Tuning a helical minibinder against a worm globin

The starting design is an 83-residue minibinder that lays its first two helices across a mostly helical surface of its target, an extracellular globin from Platynereis dumerilii. Nothing here is measured: every structure and every outcome is a computed prediction.

Target sequence: MNGITVFLILAMASASLADDCTQLDMIKVKHQWAEVYGVESNRQEFGLAVFKRFFVIHPDRSLFVNVHGDNVYSPEFQAHVARVLAGVDILISSMDQEAIFKAAQKHYADFHKSKFGEVPLVEFGTAMRDVLPKYVGLRNYDNDSWSRCYAYITSKVE

Starting binder: SRRARDESMRRVMLAFADEARAVLRLGDPDLRESTLELLEEVFAITREQGSRFAPVFASMVAEYEREGLLSKDRIRRLYRRAL

On binder helix 1, M9, V12 and F16 gather around the target's I100, while E19 rests on I90 and L26 reaches R83. On helix 2, binder S34 hydrogen-bonds to target H107, and binder D30 pairs with target K115. Each trial alters the best design so far, called the parent. Changed residues always belong to the binder, and the partners they touch belong to the target.

Trial 1 makes the changes F16->Y, E19->R and V42->A. In the parent, F16 lies against I90 and I100, E19 against A86 and I90, and V42 against I100. Computed binding goes down sharply. The variant has no reliable placement on the target, so its contacts are unknown. A hydroxyl, a reversed charge and a shorter side chain all arrive at a greasy patch, and any could be responsible.

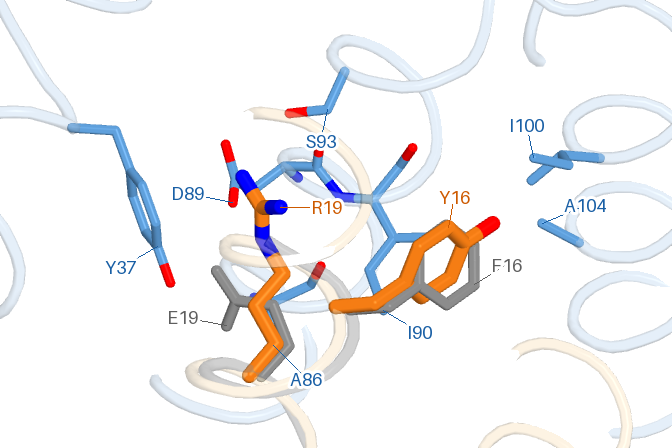
E19->R and F16->Y overlaid on the parent's pose near target A86, I90 and I100, with old side chains gray, new ones orange and target residues blue. These views use one predicted model apiece and draw its polar contacts as dashes; the description keeps to bonds found in a majority of the models.

Trial 2 tries D30->E and E41->L. D30 forms a salt bridge with K115, and E41 leans on A103. The result is a much poorer predicted binder, with no trustworthy pose. Either the longer acid at 30 or the lost charge at 41 may be to blame.

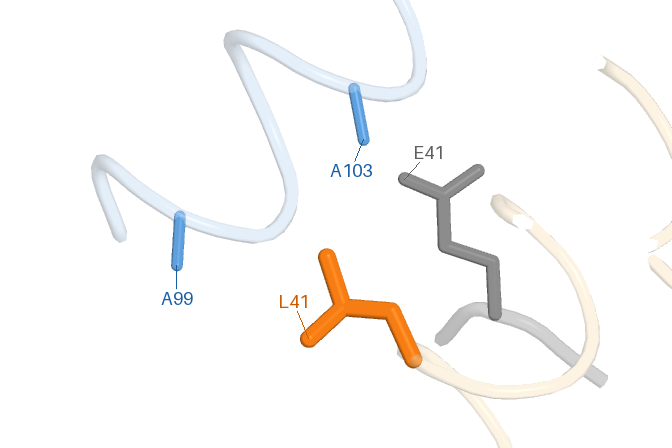
E41->L beside target A99 and A103.

Trial 3 combines A15->G, S34->D and E40->Q. A15 grazes D89, I90 and S93, S34 hydrogen-bonds to H107, and E40 has no lasting partner. The set is predicted to be harmful, and the binder's position becomes uncertain. Disturbing the bond to H107 is a plausible cause, though it is not tested alone.

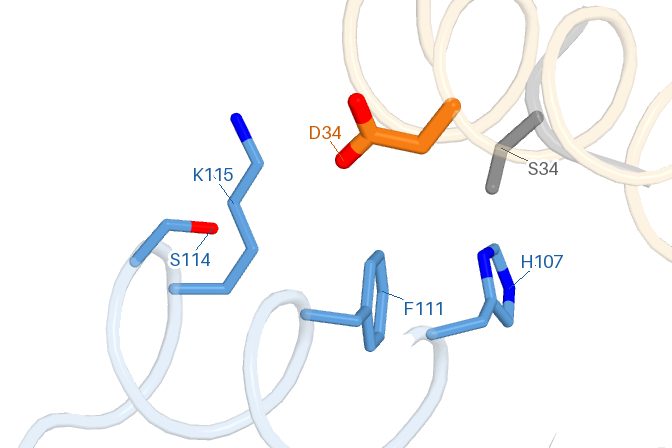
S34->D with target H107, F111 and K115.

Trial 4 brings M9->F, A15->S and E19->Q. M9 sits on Q97 and I100, A15 skims the surface near D89, and E19 covers A86 and I90. This variant is inferior by the score. It settles into no dependable pose, leaving no contacts to explain the drop.

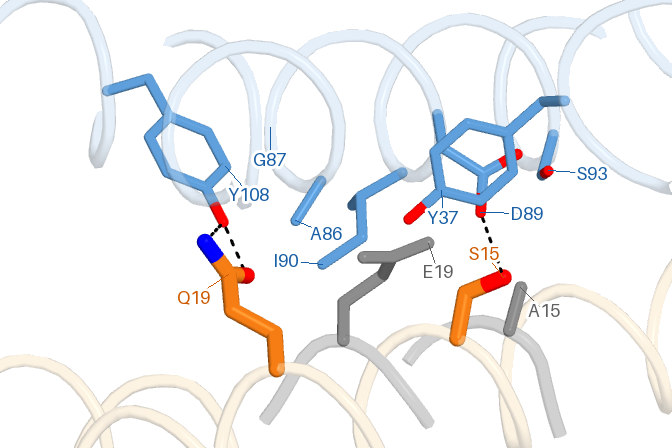
E19->Q and A15->S near target A86, D89 and I90.

In trial 5 the changes are F16->Y, E19->L and E41->D, at residues touching I90 and I100, A86 and I90, and A103, respectively. They are expected to reduce affinity greatly, and again the pose is unresolved. Tyrosine at 16 is shared with trial 1, hinting that its hydroxyl suits the isoleucines poorly.

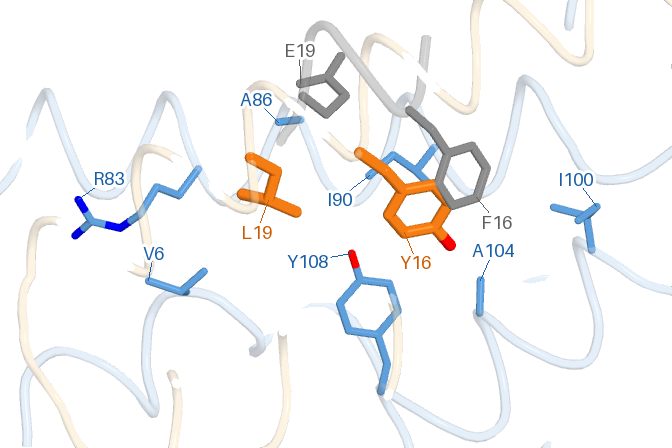
E19->L and F16->Y among target A86, I90 and I100.

Trial 6 pairs A15->G with L24->A. A15 only brushes D89, I90 and S93, and L24 makes no regular contact. Computed binding goes up by a wide margin, and this design becomes the parent. G15 still hardly touches the target, but binder D18 now hydrogen-bonds to and rests on Y37 and forms a salt bridge with R43, while F16 leaves I100. Removing a methyl group may let helix 1 settle differently. Still, G15 did not rescue trial 3, and L24->A may share the credit.

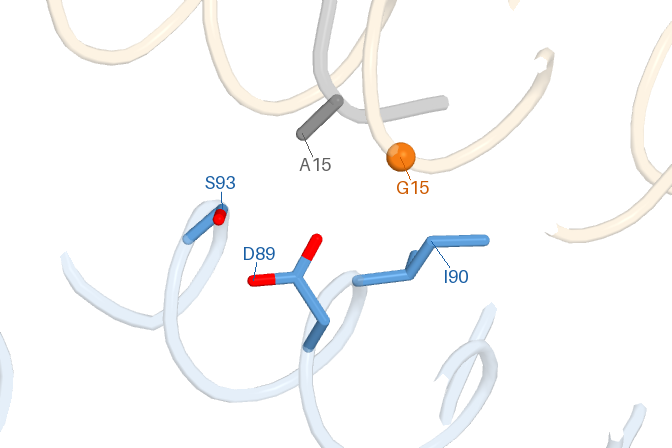
A15->G facing target D89, I90 and S93.

Trial 7 tests A22->V and Q49->N. A22 nestles against A82 and R83, while Q49 has no steady partner. The pair is predicted to be very harmful. V22 keeps only A82, binder D18 loses Y37, and a salt bridge from binder E19 to R83 disappears. The branched valine probably props the helix away from a close-fitting spot.

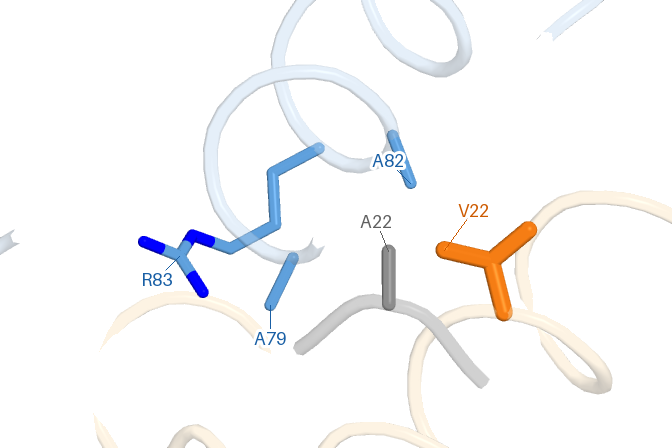
A22->V next to target A79, A82 and R83.

Trial 8 introduces S8->D and G15->H. S8 hydrogen-bonds to K30, D96 and the backbone of S93, and G15 lies lightly over A86, D89 and I90. This is a far poorer predicted binder. H15 gains hydrogen bonds to D89 and S93, but D8 holds nothing, and binder D18 loses both Y37 and R43. Target D96 may repel the new acid, and the histidine may displace the helix.

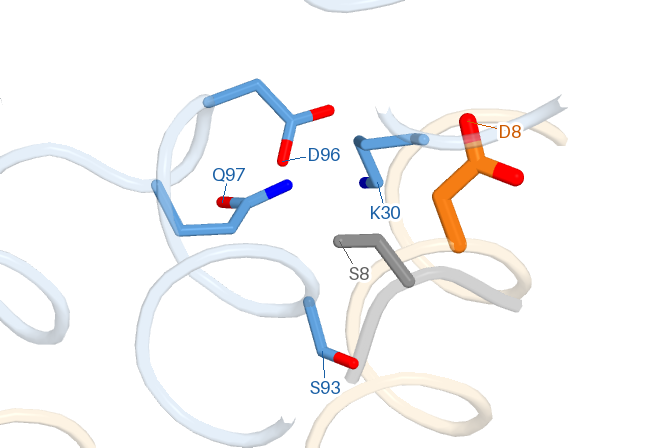
S8->D near target K30, S93 and D96.

Trial 9 makes G15->F and E19->W. G15 has little contact, whereas E19 lies on I90, pairs with R83 and hydrogen-bonds to Y108. Computed binding goes down. F15 finds A86 and I90, but W19 has no stable contact, binder F16 comes off I90, and binder D18 comes off Y37. The rings seem to cost more in polar bonds and fit than they return in packing.

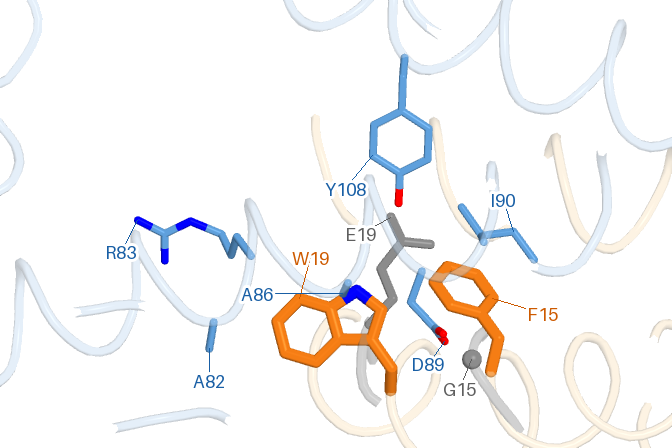
E19->W and G15->F around target R83, A86, I90 and Y108.

Trial 10 uses G15->R and A22->L, replacing the glycine near D89 and the alanine on A82 and R83. By the score, the variant is far inferior. R15 forms a salt bridge with D89, yet L22 makes only glancing contact, and binder D18 again loses Y37. That loss accompanies every enlargement of G15 or A22, suggesting that this face needs to stay low.

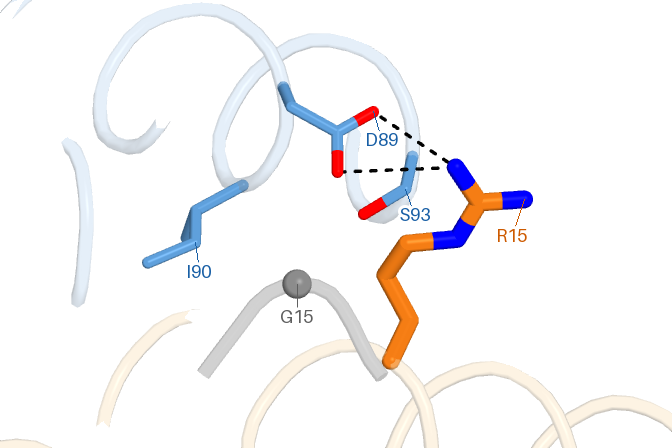
G15->R with target D89, I90 and S93.

Trial 11 tries S8->K and E41->F. S8 bonds to K30, D96 and S93, and E41 touches A103 and, in this parent, hydrogen-bonds to H107. The changes are expected to reduce affinity severely, and no convincing pose emerges. Each trades a hydrogen-bonding residue for a larger one, so either may spoil the fit.

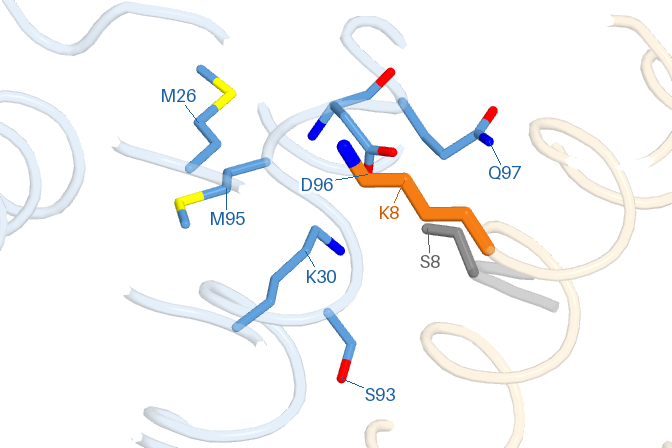
S8->K overlaid on the parent's pose near target K30, S93 and D96.

Trial 12 combines R11->K, F16->Y and D30->Y. R11 grazes S93, F16 sits on I90, and D30 pairs with K115. Computed binding falls steeply. K11 and Y16 keep the old contacts, but Y30 gives up K115 and merely brushes F111, and binder D18 stops packing against Y37. The missing salt bridge is a likely cost, although Y16 remains a suspect.

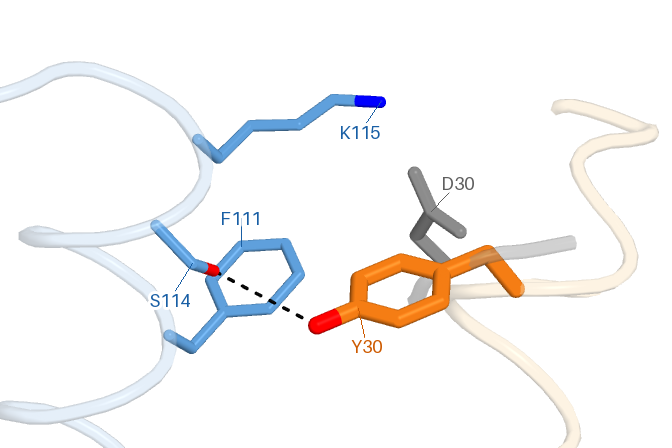
D30->Y beside target F111 and K115.

Trial 13 brings M9->F, E19->Q and R74->E. M9 touches I100, E19 engages R83, I90 and Y108, and R74, on helix 4, has no steady target contact. The variant is a better predicted binder and becomes the parent. F9 stays on I100. Q19 gives up the salt bridge but hydrogen-bonds to the backbone of R83, keeps Y108 and lies across A86 and I90, while binder V23 gains R83. A neutral amide may suit this partly greasy site. However, F9 and Q19 also appeared in trial 4, with serine at 15, so any benefit seems to depend on their company.

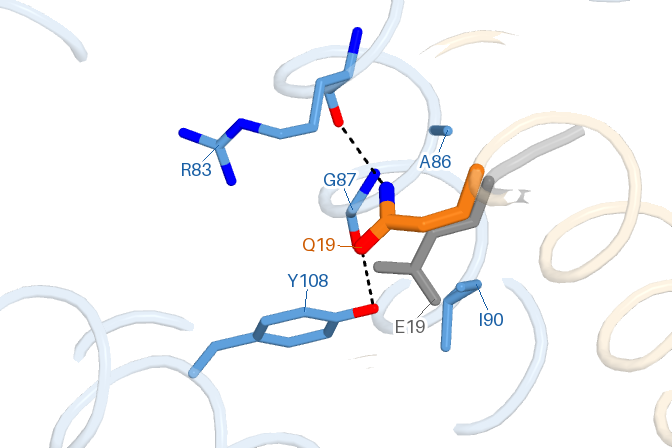
E19->Q among target R83, A86, I90 and Y108.

Trial 14 tests D28->L and E41->L. D28, in the loop after helix 1, forms a salt bridge with K115, and E41 rests on A103. Together they are predicted to be highly harmful, with no credible pose. Both replace an acid with a greasy residue. Every variant that alters E41 has lost its pose, though always with other changes present.

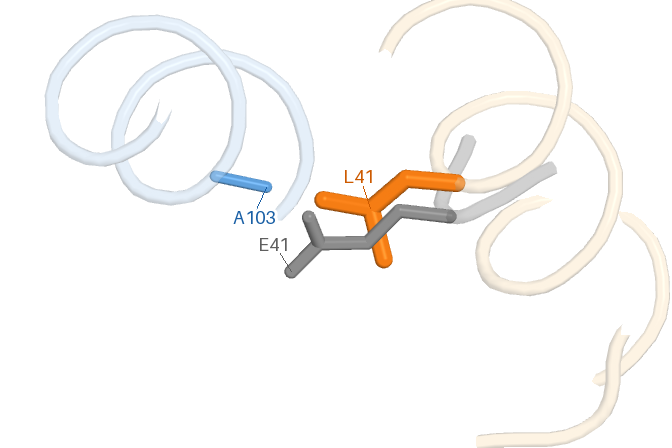
E41->L next to target A103.

Trial 15 makes R25->E, D28->K and E37->D. R25 lies on A79, D28 pairs with K115, and E37 skims H107. The design is much inferior by the score. D37 still skims H107, but E25 loses A79, K28 loses K115, and binder L26 slips off H80 and R83. A lysine at 28 plausibly turns attraction to K115 into repulsion.

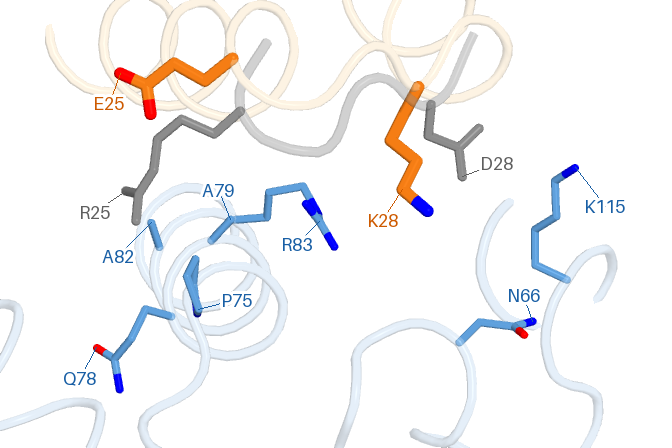
R25->E and D28->K near target A79, R83 and K115.

Trial 16 pairs R25->Y with L31->E. R25 touches A79, and L31 packs against R83 and F111. These changes are expected to reduce affinity. Y25 keeps A79, and both new residues add polar bonds to R83. Meanwhile binder Q19 loses its bond to that residue's backbone, and binder L26 shifts from H80 and R83 to P75 and E76. The new bonds may pull this end out of its better fit.

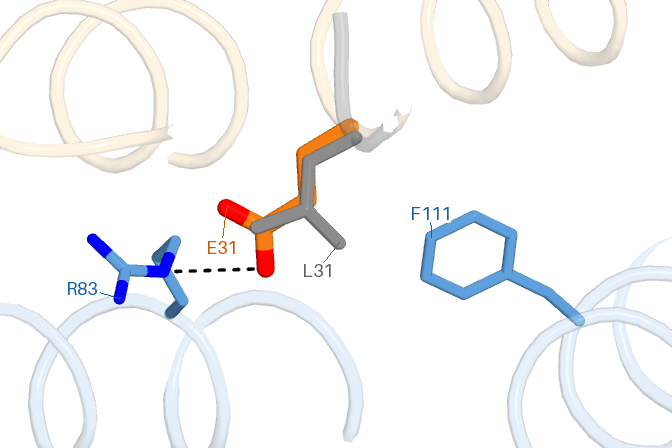
L31->E with target R83 and F111.

Trial 17 tries F9->M and K72->R. F9 rests on I100, and K72 has no regular partner. The pair is predicted to be harmless but no real help, so the parent stays. M9 only brushes Q97 and I100, binder V42 regains I100, and binder S8 loses K30. The near tie suggests that the ring at 9 contributed little to the gain in trial 13.

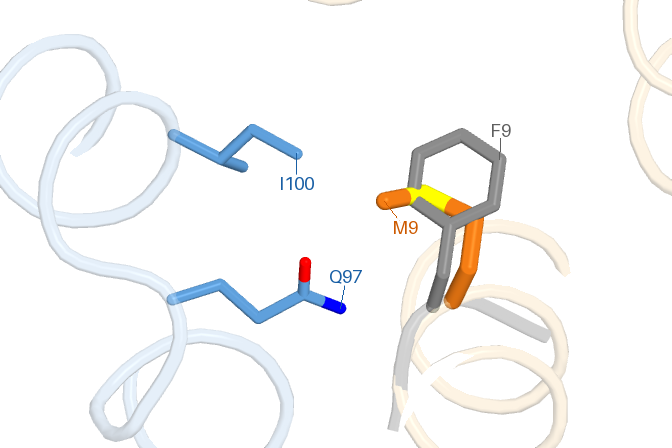
F9->M beside target Q97 and I100.

The best design overall comes from trial 13 and carries M9->F, A15->G, E19->Q, L24->A and R74->E. It is a far better predicted binder than the start, with a confidently modelled interface.

Final binder: SRRARDESFRRVMLGFADQARAVARLGDPDLRESTLELLEEVFAITREQGSRFAPVFASMVAEYEREGLLSKDEIRRLYRRAL

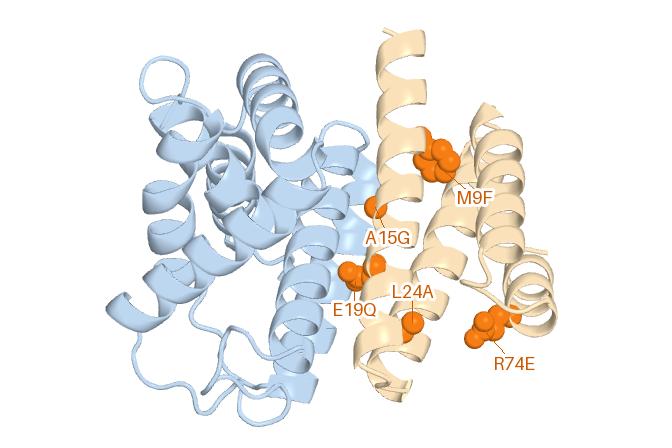
The whole final complex, with the target pale blue, the binder pale orange and side chains that differ from the start as orange spheres.

Since changes always came in groups, what this target wants is an inference. The predictions favor a helix 1 that lies close, with glycine at binder position 15 and alanine at 22, apparently letting D18 reach target Y37 and R43. They favor serine at 8 for target K30 and D96, and a hydrogen-bonding glutamine or glutamate at 19 for target R83 and Y108. Hydrophobic side chains carry the packing: phenylalanine or methionine at 9 near target I100, F16 on target I90, and L26 and L31 around target R83. Further along, the predictions favor keeping the binder's D28 and D30 for target K115, S34 for target H107, and E41 over target A103.

They disfavor bulk at 15 and 22, charge at 8, tyrosine at 16, and replacing the acids at 28, 30 and 41. A new salt bridge or hydrogen bond is also a poor trade in these models when it comes with the loss of the binder's existing hold on the target.